Client: My target is small ribosomal subunit protein uS5 from Tremblaya princeps: MTASTAHGTAARPCHDRLIMLRRVSKVVRGGRVLGFSAHVVTGDGNGSVGLGKGRGKDFSTALQKAGCDARKNMVLARSGKGPLAHESRGRHGATTVVLLPARAGRGIVAGNHVRSVLAAAGITDAVAKRHGSSNPMNVARAAIDGLRRQHQRGEV

The starting design is a 66-residue minibinder: EEWQEAYRRMLRELEGYPGLKEAMRLFDAWYMSQPKDEDGDEDPNEVMARVLREFLAAYLAKMAAQ

The two are predicted to dock like this:
């Protein structure tokens, strides 16, 4: 695959994780049509993550659109892989997510949505705590914000 | 990754049957008919993997009975 189709992080495969899948209805001429609304997080396992959403008349269309949207929204949240450097706090709306370093082999100890973000970014060991609103997308955004606040030694 | 693997398996298994589009439409209808997870505590990736596997098993059993 050529780099001409990639934005920001060419050549690395991305893995989508589902944050939410809801049934939705849309009023159209002649009645209502049922469909799906999907929210996903994607990541390259190397610090880049993106959040996306998509709607479709069927399961596969909603997920495909959500994945495409997530890839458009990818940002480098944290450079590289490995353990967190220090405690950090991310916020979005009424949600706060606190990220804490963990020893190698501990795994990710976090709620579902934070865990999905950390896994997509390639974090293998961390503890996370959520405070405030449990809205799945706000939790995911707060987790990304928390990752972006990680600092390497000697860098800003 | 578990639900994506279950999804790819479903597509592969159903590719051998006529009307893959029809099978996917049946999956959507079947999913819509499932009990709602009012708790919201379950990992949606695990739920989706389970639902996909359950649908595939039921669909193949139905086709074998015909």
């Amino acid at each position: 695959m050529t780099a001409s189709t990639a934005h920001g992080t060419a050549a690395r495969p991305c893995h989508d994780r589902l944050i939410m899948l809801r049934r939705v209805s849309k009023v159209v001429r002649g009645g209502r049509v049922l469909g799906f609304s999907a929210h996903v997080v994607t990541g390259d396992g190397n610090g880049s993550v993106g959040l996306g959403k998509g709607r479709g008349k069927d399961f596969s269309t909603a997920l495909q659109k959500a994945g495409c949207d997530a890839r458009k929204n990818m940002v480098l949240a944290r450079s590289g892989k490995g353990p967190l450097a220090h405690e950090s706090r991310g916020r979005h709306g009424a949600t706060t997510v606190v990220l804490l370093p963990a020893r190698a082999g501990r795994g990710i100890v976090a709620g579902n949505h934070v865990r999905s973000v950390l896994a997509a970014a390639g974090i293998t060991d961390a503890v996370a705590k959520r405070h405030g609103s449990s809205n799945p997308m706000n939790v995911a955004r707060a987790a990304i914000d928390g990752l972006r606040r990680q600092h390497q030694r000697g860098e800003v | 990754e578990e639900w994506q693997e279950a999804y790819r398996r479903m597509l592969r298994e159903l590719e051998g049957y006529p009307g893959l589009k029809e099978a996917m439409r049946l999956f959507d209808a079947w999913y819509m008919s499932q009990p709602k997870d009012e708790d919201g505590d379950e990992d949606p990736n695990e739920v989706m993997a389970r639902v996909l596997r359950e649908f595939l098993a039921a669909y193949l059993a139905k086709m074998a009975a015909q």

How does it sit on the target?

Consultant: All structures and binding outcomes here are computed predictions, not measurements. The binder's three helices gather around the target's Phe59 and neighbouring strands, which carry Leu18, Leu21 and Phe36. The loop between binder helices 2 and 3 reaches the target's Arg23, Asn112 and Arg115.

Client: The binder's Met48, in helix 3, rests against target Leu18, Leu21 and Phe59. Does M48G improve binding?

Consultant: No, it makes predicted binding worse, and the binder has no reliable placement. Glycine probably leaves this hydrophobic patch uncovered and may also loosen the helix.

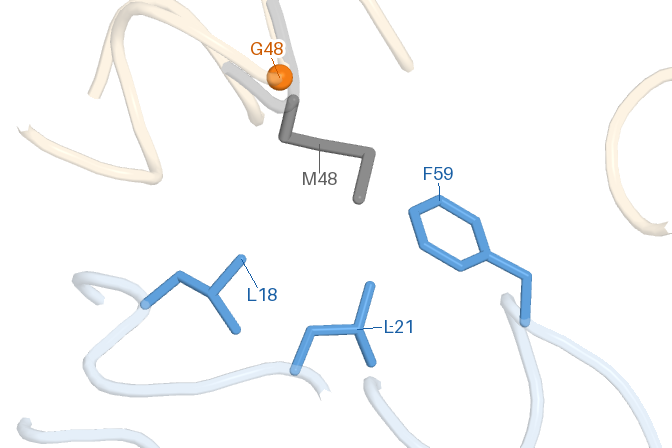
M48G beside target Leu18, Leu21 and Phe59, with the old side chain gray, the new one orange and target residues blue. Dashes in these pictures mark polar contacts in a single prediction; only those that persist from model to model count as bonds in the text.

Client: Binder Asn45, also in helix 3, touches target Arg17 and Leu18 and hydrogen-bonds to the Leu18 backbone. Would binding be better or worse after N45S?

Consultant: Worse, by prediction, with the pose left uncertain. Serine can form hydrogen bonds too, but may be too short to reach that backbone.

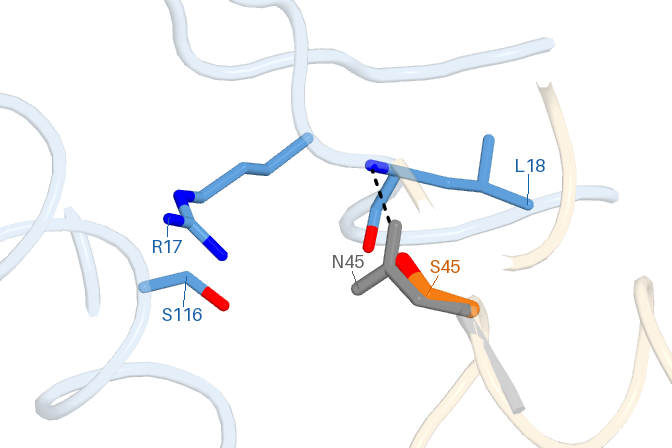
N45S with target Arg17, Leu18 and Ser116.

Client: Leu52 in binder helix 3 only grazes target Phe59. If we swap in L52Q, does the binder hold on any differently?

Consultant: Yes, it is predicted to lose hold, and no clear pose emerges. So slight a contact hardly explains that; leucine may instead support the binder's own core, where polar glutamine would fit poorly.

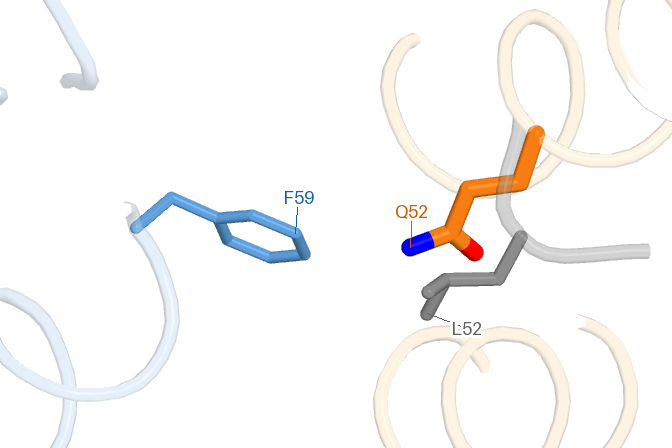
L52Q with target Phe59.

Client: Asp28 in binder helix 2 lies against target Phe36 and the like-charged Asp58, and hydrogen-bonds to the Phe59 backbone. Should I prioritize D28L?

Consultant: No, predicted binding falls sharply, and the binder cannot be placed with confidence. Leucine removes the charge repulsion but cannot make the hydrogen bond, which seems to matter more.

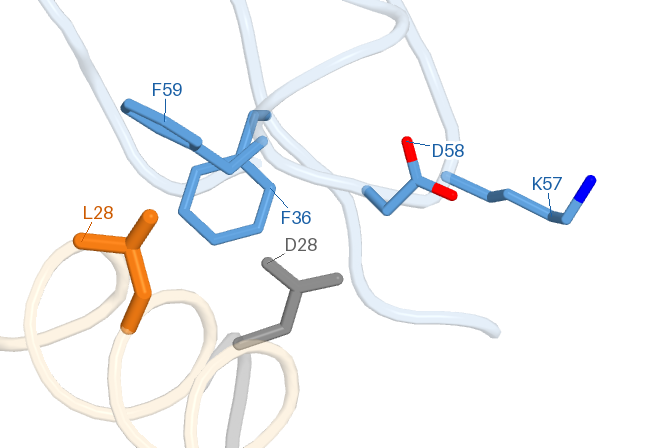
D28L, laid onto the earlier design's pose, with target Phe36, Lys57, Asp58 and Phe59.

Client: Met32 in binder helix 2 covers target Arg23, Leu34, Gly35 and Phe36, and its backbone hydrogen-bonds to Arg23. How does M32E affect the thermodynamic favourability of binding?

Consultant: It is expected to go down. The new contacts are uncertain, but putting a charge against this largely nonpolar surface likely costs more than any attraction to Arg23 returns.

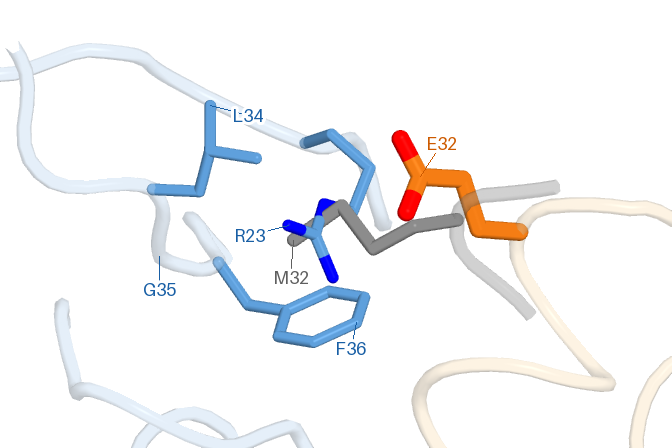
M32E with target Arg23, Leu34, Gly35 and Phe36.

Client: Tyr7 in binder helix 1 leans on target Phe59. Does Y7Q improve binding?

Consultant: No, computed binding is worse, with no dependable pose. Glutamine probably cannot replace the broad aromatic surface that tyrosine offers Phe59.

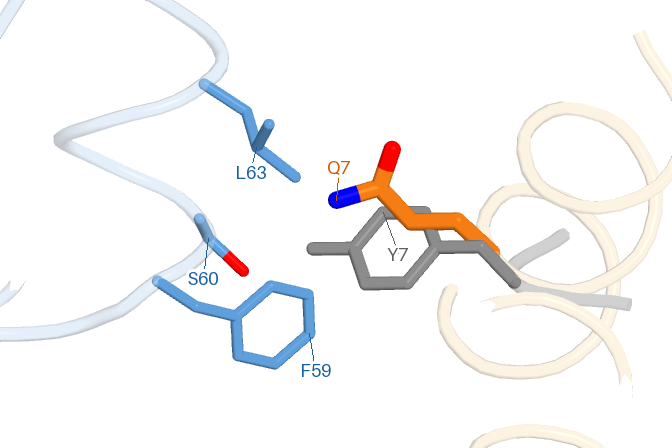
Y7Q with target Phe59, Ser60 and Leu63.

Client: Take binder Tyr7, on target Phe59, together with binder Asn45, on target Arg17 and Leu18. Is binding better or worse after Y7F+N45Y?

Consultant: Worse in the prediction, and the placement is unresolved. Phenylalanine keeps the ring, while a bulky tyrosine could disrupt the hydrogen bond to Leu18, but neither replacement can be blamed separately.

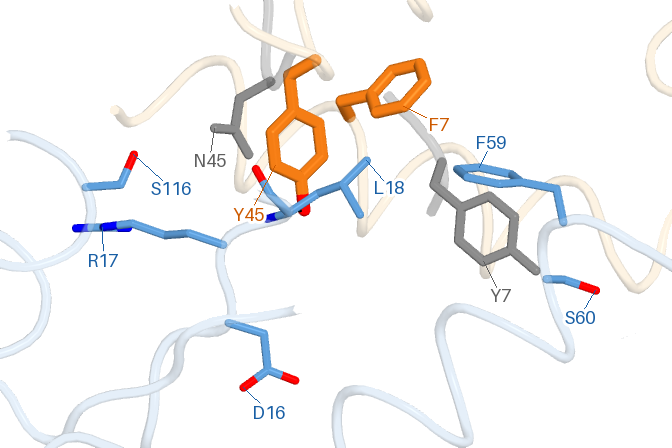
Y7F+N45Y with target Asp16, Arg17, Leu18 and Phe59.

Client: Glu1, at the binder's tip, brushes target Arg17. With E1A, does the binder hold on any differently?

Consultant: Yes, it is predicted to hold on far better, so E1A stays in the best design so far. Ala1 just reaches target Asp16. Elsewhere, binder Gln4 and Met32 lose their hydrogen bonds to target Asp16 and Arg23, and binder Asp28 comes off target Asp58. These contacts don't explain the gain, though removing negative charge near Asp16 might help.

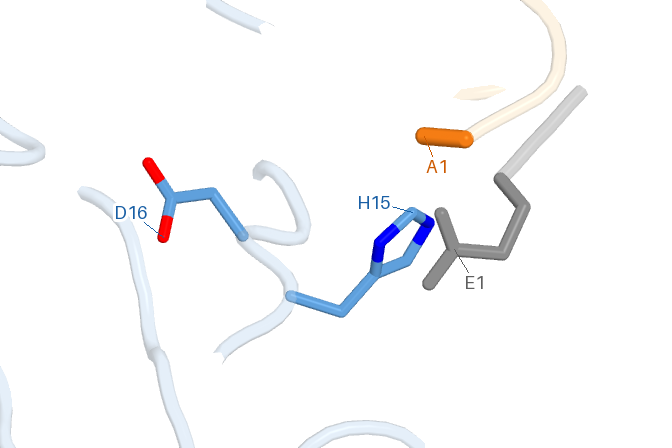
E1A with target His15 and Asp16.

Client: In that design, the binder's loop residue Asp43 forms a salt bridge with target Arg17 and touches Asn112, while binder Met48 still covers target Leu18, Leu21 and Phe59. Should I prioritize D43K+M48Y?

Consultant: No, predicted binding drops steeply, leaving no trustworthy pose. Lysine could repel Arg17 and tyrosine could crowd the hydrophobic patch; either or both may be responsible.

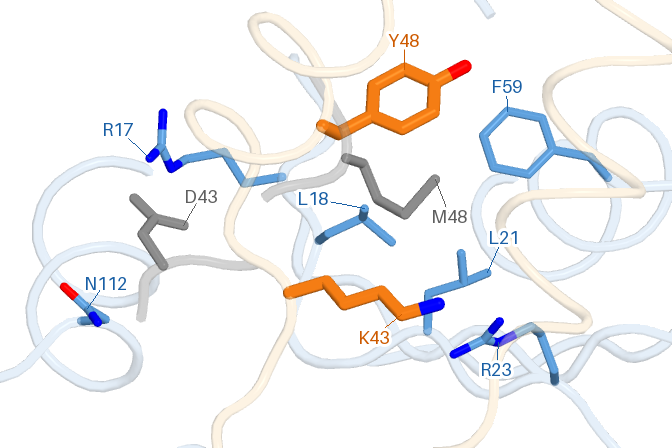
D43K+M48Y, laid onto the earlier design's pose, with target Arg17, Leu18, Leu21, Phe59 and Asn112.

Client: Lys36 in the binder's loop now makes only glancing contact with target Arg23. How does K36I affect the favourability of binding?

Consultant: It goes down in the prediction. The Ile36 backbone hydrogen-bonds to Arg23, but binder Tyr31 loses its own backbone bond there. Binder Gln4 and Asp28 regain their lost contacts, and binder Glu38 settles against target Arg22. These shifts offer no clear reason for the decline.

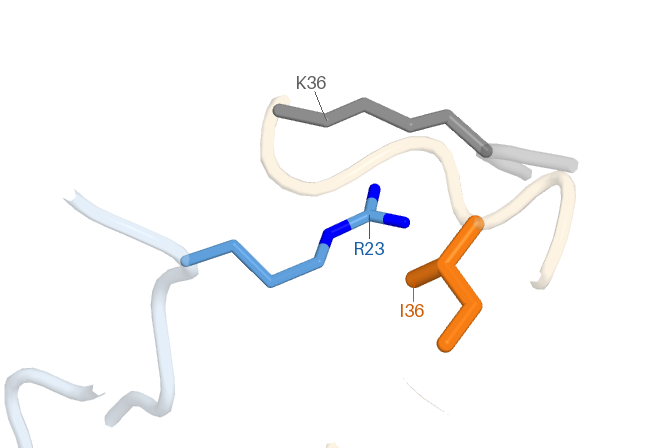
K36I with target Arg23, the old binder laid onto the new pose.

Client: Starting again from the E1A design, with binder Lys36 near target Arg23 and binder Met48 on target Leu18, Leu21 and Phe59, does K36I+M48V improve binding?

Consultant: Yes, predicted binding improves, and both replacements join the best design so far. Val48 keeps Leu18 and Phe59 but gives up Leu21. The backbones of binder Ile36 and Met32 hydrogen-bond to Arg23, while binder Asp28 and Glu38 gain contact with target Asp58 and Arg22, respectively. Since K36I alone fares worse, the gain points to M48V, at least alongside Ile36. Compact valine may let the helix seat more comfortably while keeping hydrophobic contact that glycine lacks.

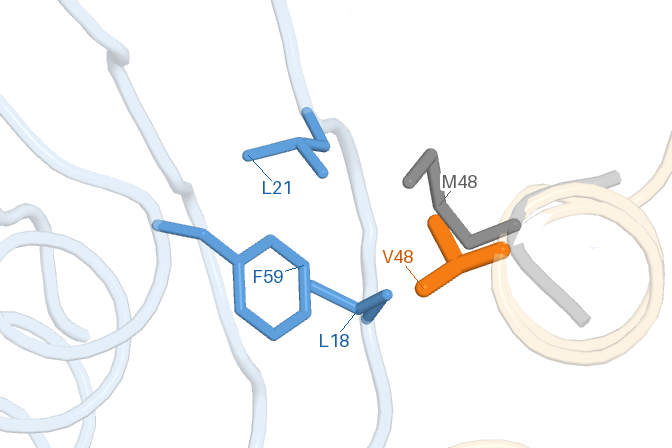
M48V with target Leu18, Leu21 and Phe59.

Client: Glu38 in the binder's loop now lies along target Arg22, forms a salt bridge with Arg23 and hydrogen-bonds to its backbone. Would binding be better or worse after E38W?

Consultant: Far worse, as modelled. Trp38 merely skims target Leu21 and Arg22, binder Tyr31 loses its contacts with Arg23, and binder Ala1 loses a contact with target Arg17. The acid probably anchors the loop in a way a bulky neutral ring cannot.

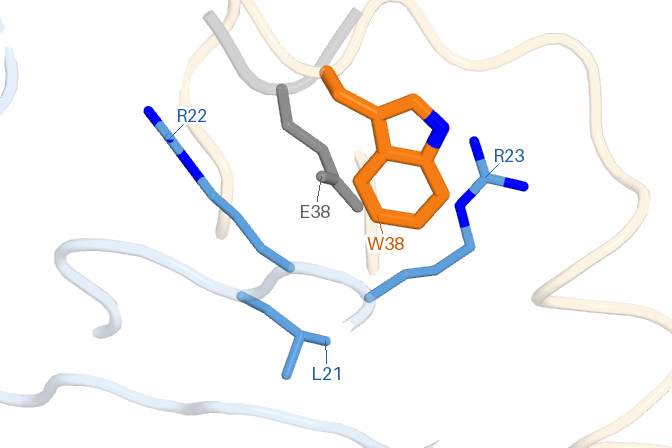
E38W with target Leu21, Arg22 and Arg23.

Client: Met24 in binder helix 2 has no consistent contact with the target. If we swap in M24K, does the hold change?

Consultant: Yes, the predicted hold is better, and M24K is carried forward. Lys24 only brushes target Ser60, too little to explain the result. A positive charge in the vicinity of binder Asp28 and target Asp58 might ease their repulsion, but that is conjecture.

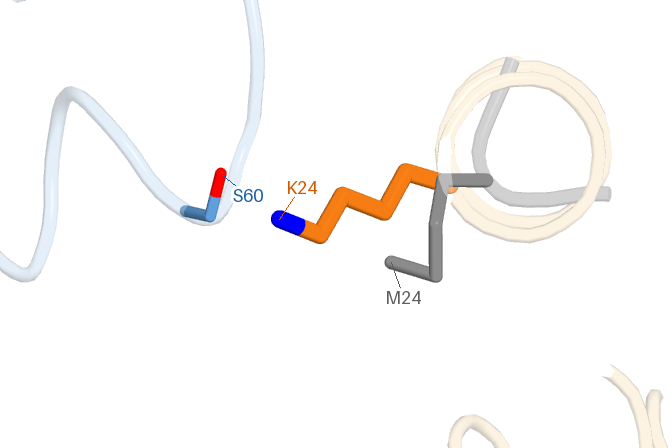
M24K with target Ser60.

Client: Ala57 in binder helix 3 also lacks any lasting target contact. Should I prioritize A57P?

Consultant: No, expected binding falls a long way, and the pose becomes unreliable. Proline lacks the backbone hydrogen a helix needs, so it likely distorts the helix that presents binder Asn45 and Val48.

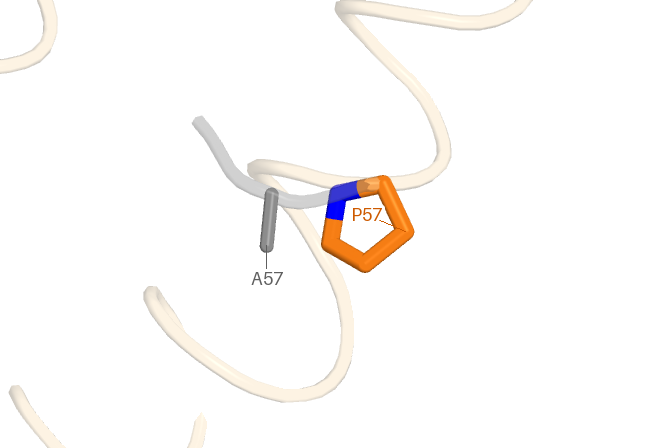
A57P, with no target residue close enough to be drawn.

Client: Phe27 in binder helix 2 sits against target Phe59, and the binder's loop residue Asp39 forms a salt bridge with target Arg22. How does F27L+D39I affect the favourability of binding?

Consultant: It goes down greatly in the prediction, with no settled pose. The variant removes both an aromatic ring and a charge, and this pair alone cannot tell us which matters.

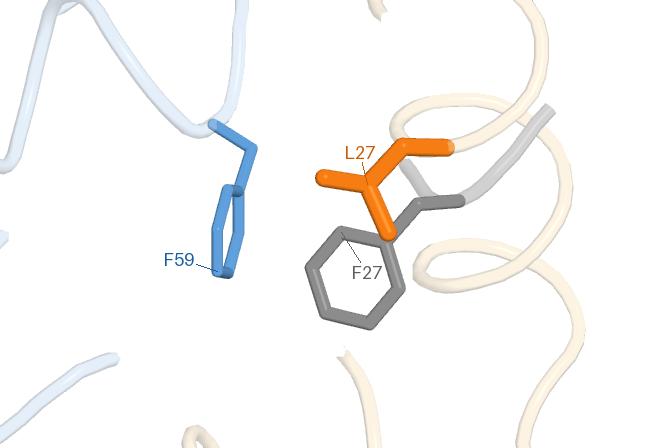
F27L with target Phe59.

Client: What about changing only binder Phe27, on target Phe59? Does F27Q improve binding?

Consultant: No, it makes predicted binding far worse. Gln27 scarcely reaches Phe59, and although binder Tyr31 now meets that ring, it does not compensate. The aromatic contact seems important, and its loss could also account for F27L+D39I.

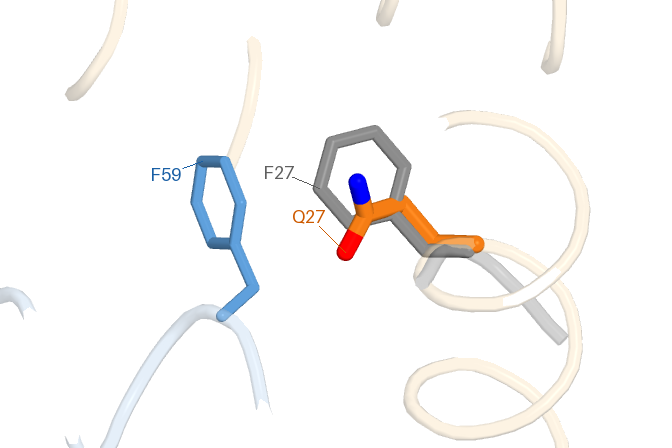
F27Q with target Phe59.

Client: Asp41 in the binder's loop hydrogen-bonds through its backbone to target Asn112. Is binding better or worse after D41Q?

Consultant: Neither, it is predicted to be similar, so Asp41 stays. Gln41 makes the same backbone bond, which presumably depends little on the side chain.

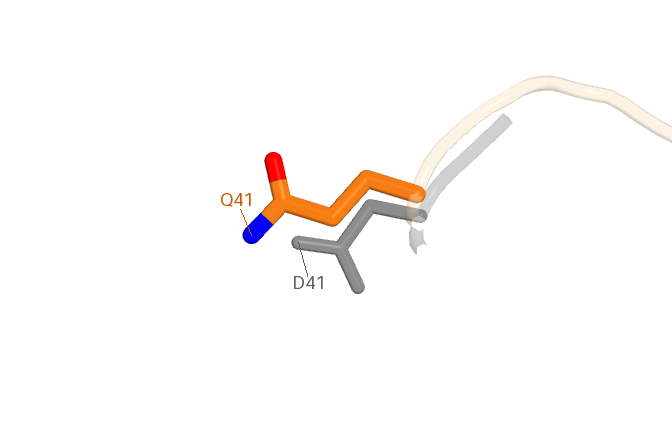
Close-up of D41Q, with no target residue near enough to show.

Client: Binder Asp39 has that salt bridge with target Arg22. With D39Q, does the binder hold on any differently?

Consultant: Not really; the modelled hold is about the same, and Asp39 is kept. Gln39 only grazes Arg22, so the bridge looks dispensable. That adds to the suspicion on F27L in the earlier pair, although isoleucine need not behave like glutamine.

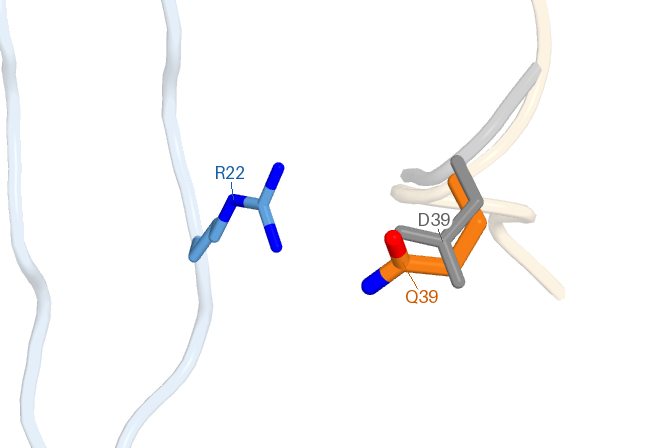
D39Q with target Arg22.

Client: Binder Glu38 now forms salt bridges with target Arg22 and Arg23, and still hydrogen-bonds to the Arg23 backbone. Should I prioritize E38Y?

Consultant: No, predicted binding falls heavily. Tyr38 lies against both arginines and hydrogen-bonds to Arg23, but the salt bridges go, as do the backbone bonds from binder Tyr31, Gln34 and Ile36 to Arg23. As with tryptophan, this suggests that glutamate holds Arg23 where the binder's backbone can engage it.

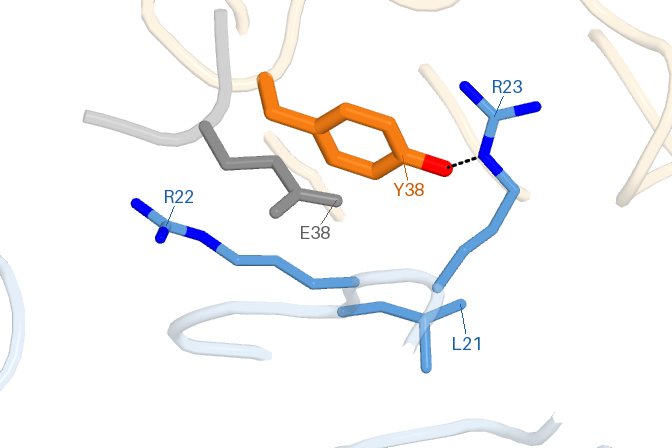
E38Y with target Leu21, Arg22 and Arg23.

Client: Which design comes out best overall?

Consultant: The one carrying E1A+M24K+K36I+M48V, which has a confidently modelled interface and is predicted to bind far better than the start: AEWQEAYRRMLRELEGYPGLKEAKRLFDAWYMSQPIDEDGDEDPNEVVARVLREFLAAYLAKMAAQ

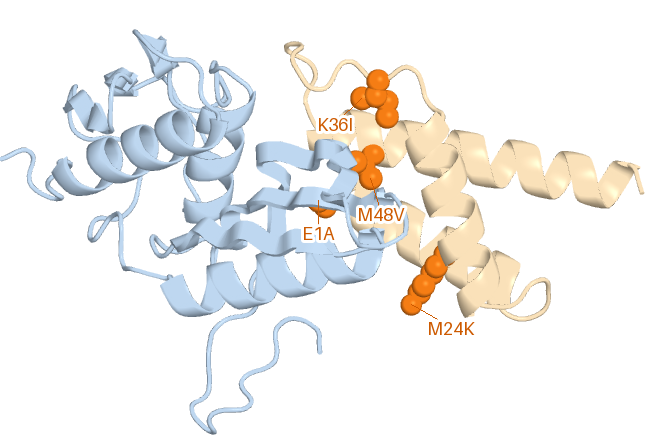
The final complex, with the target pale blue, the binder pale orange and side chains that differ from the start as orange spheres.

Client: So what does this target want from a binder?

Consultant: The predictions favor hydrophobic cover for the target's Phe59, Leu18 and Phe36. On the binder, that means aromatic rings at 7 and 27, methionine at 32 and a modest nonpolar side chain at 48, best as valine paired with Ile36. Around that patch they favor specific polar anchors: binder Asp28 and Asn45 bonding to the target's backbone, and binder Glu38 engaging target Arg22 and Arg23. Alanine at binder position 1 and lysine at 24 are also favored, for less clear reasons, while 39 and 41 each tolerate glutamine.

In the binder, the predictions argue against trading the anchors for greasy, bulky or shorter side chains, putting polar groups or glycine against the hydrophobic patch, and disturbing helix 3 with glutamine at 52 or proline at 57.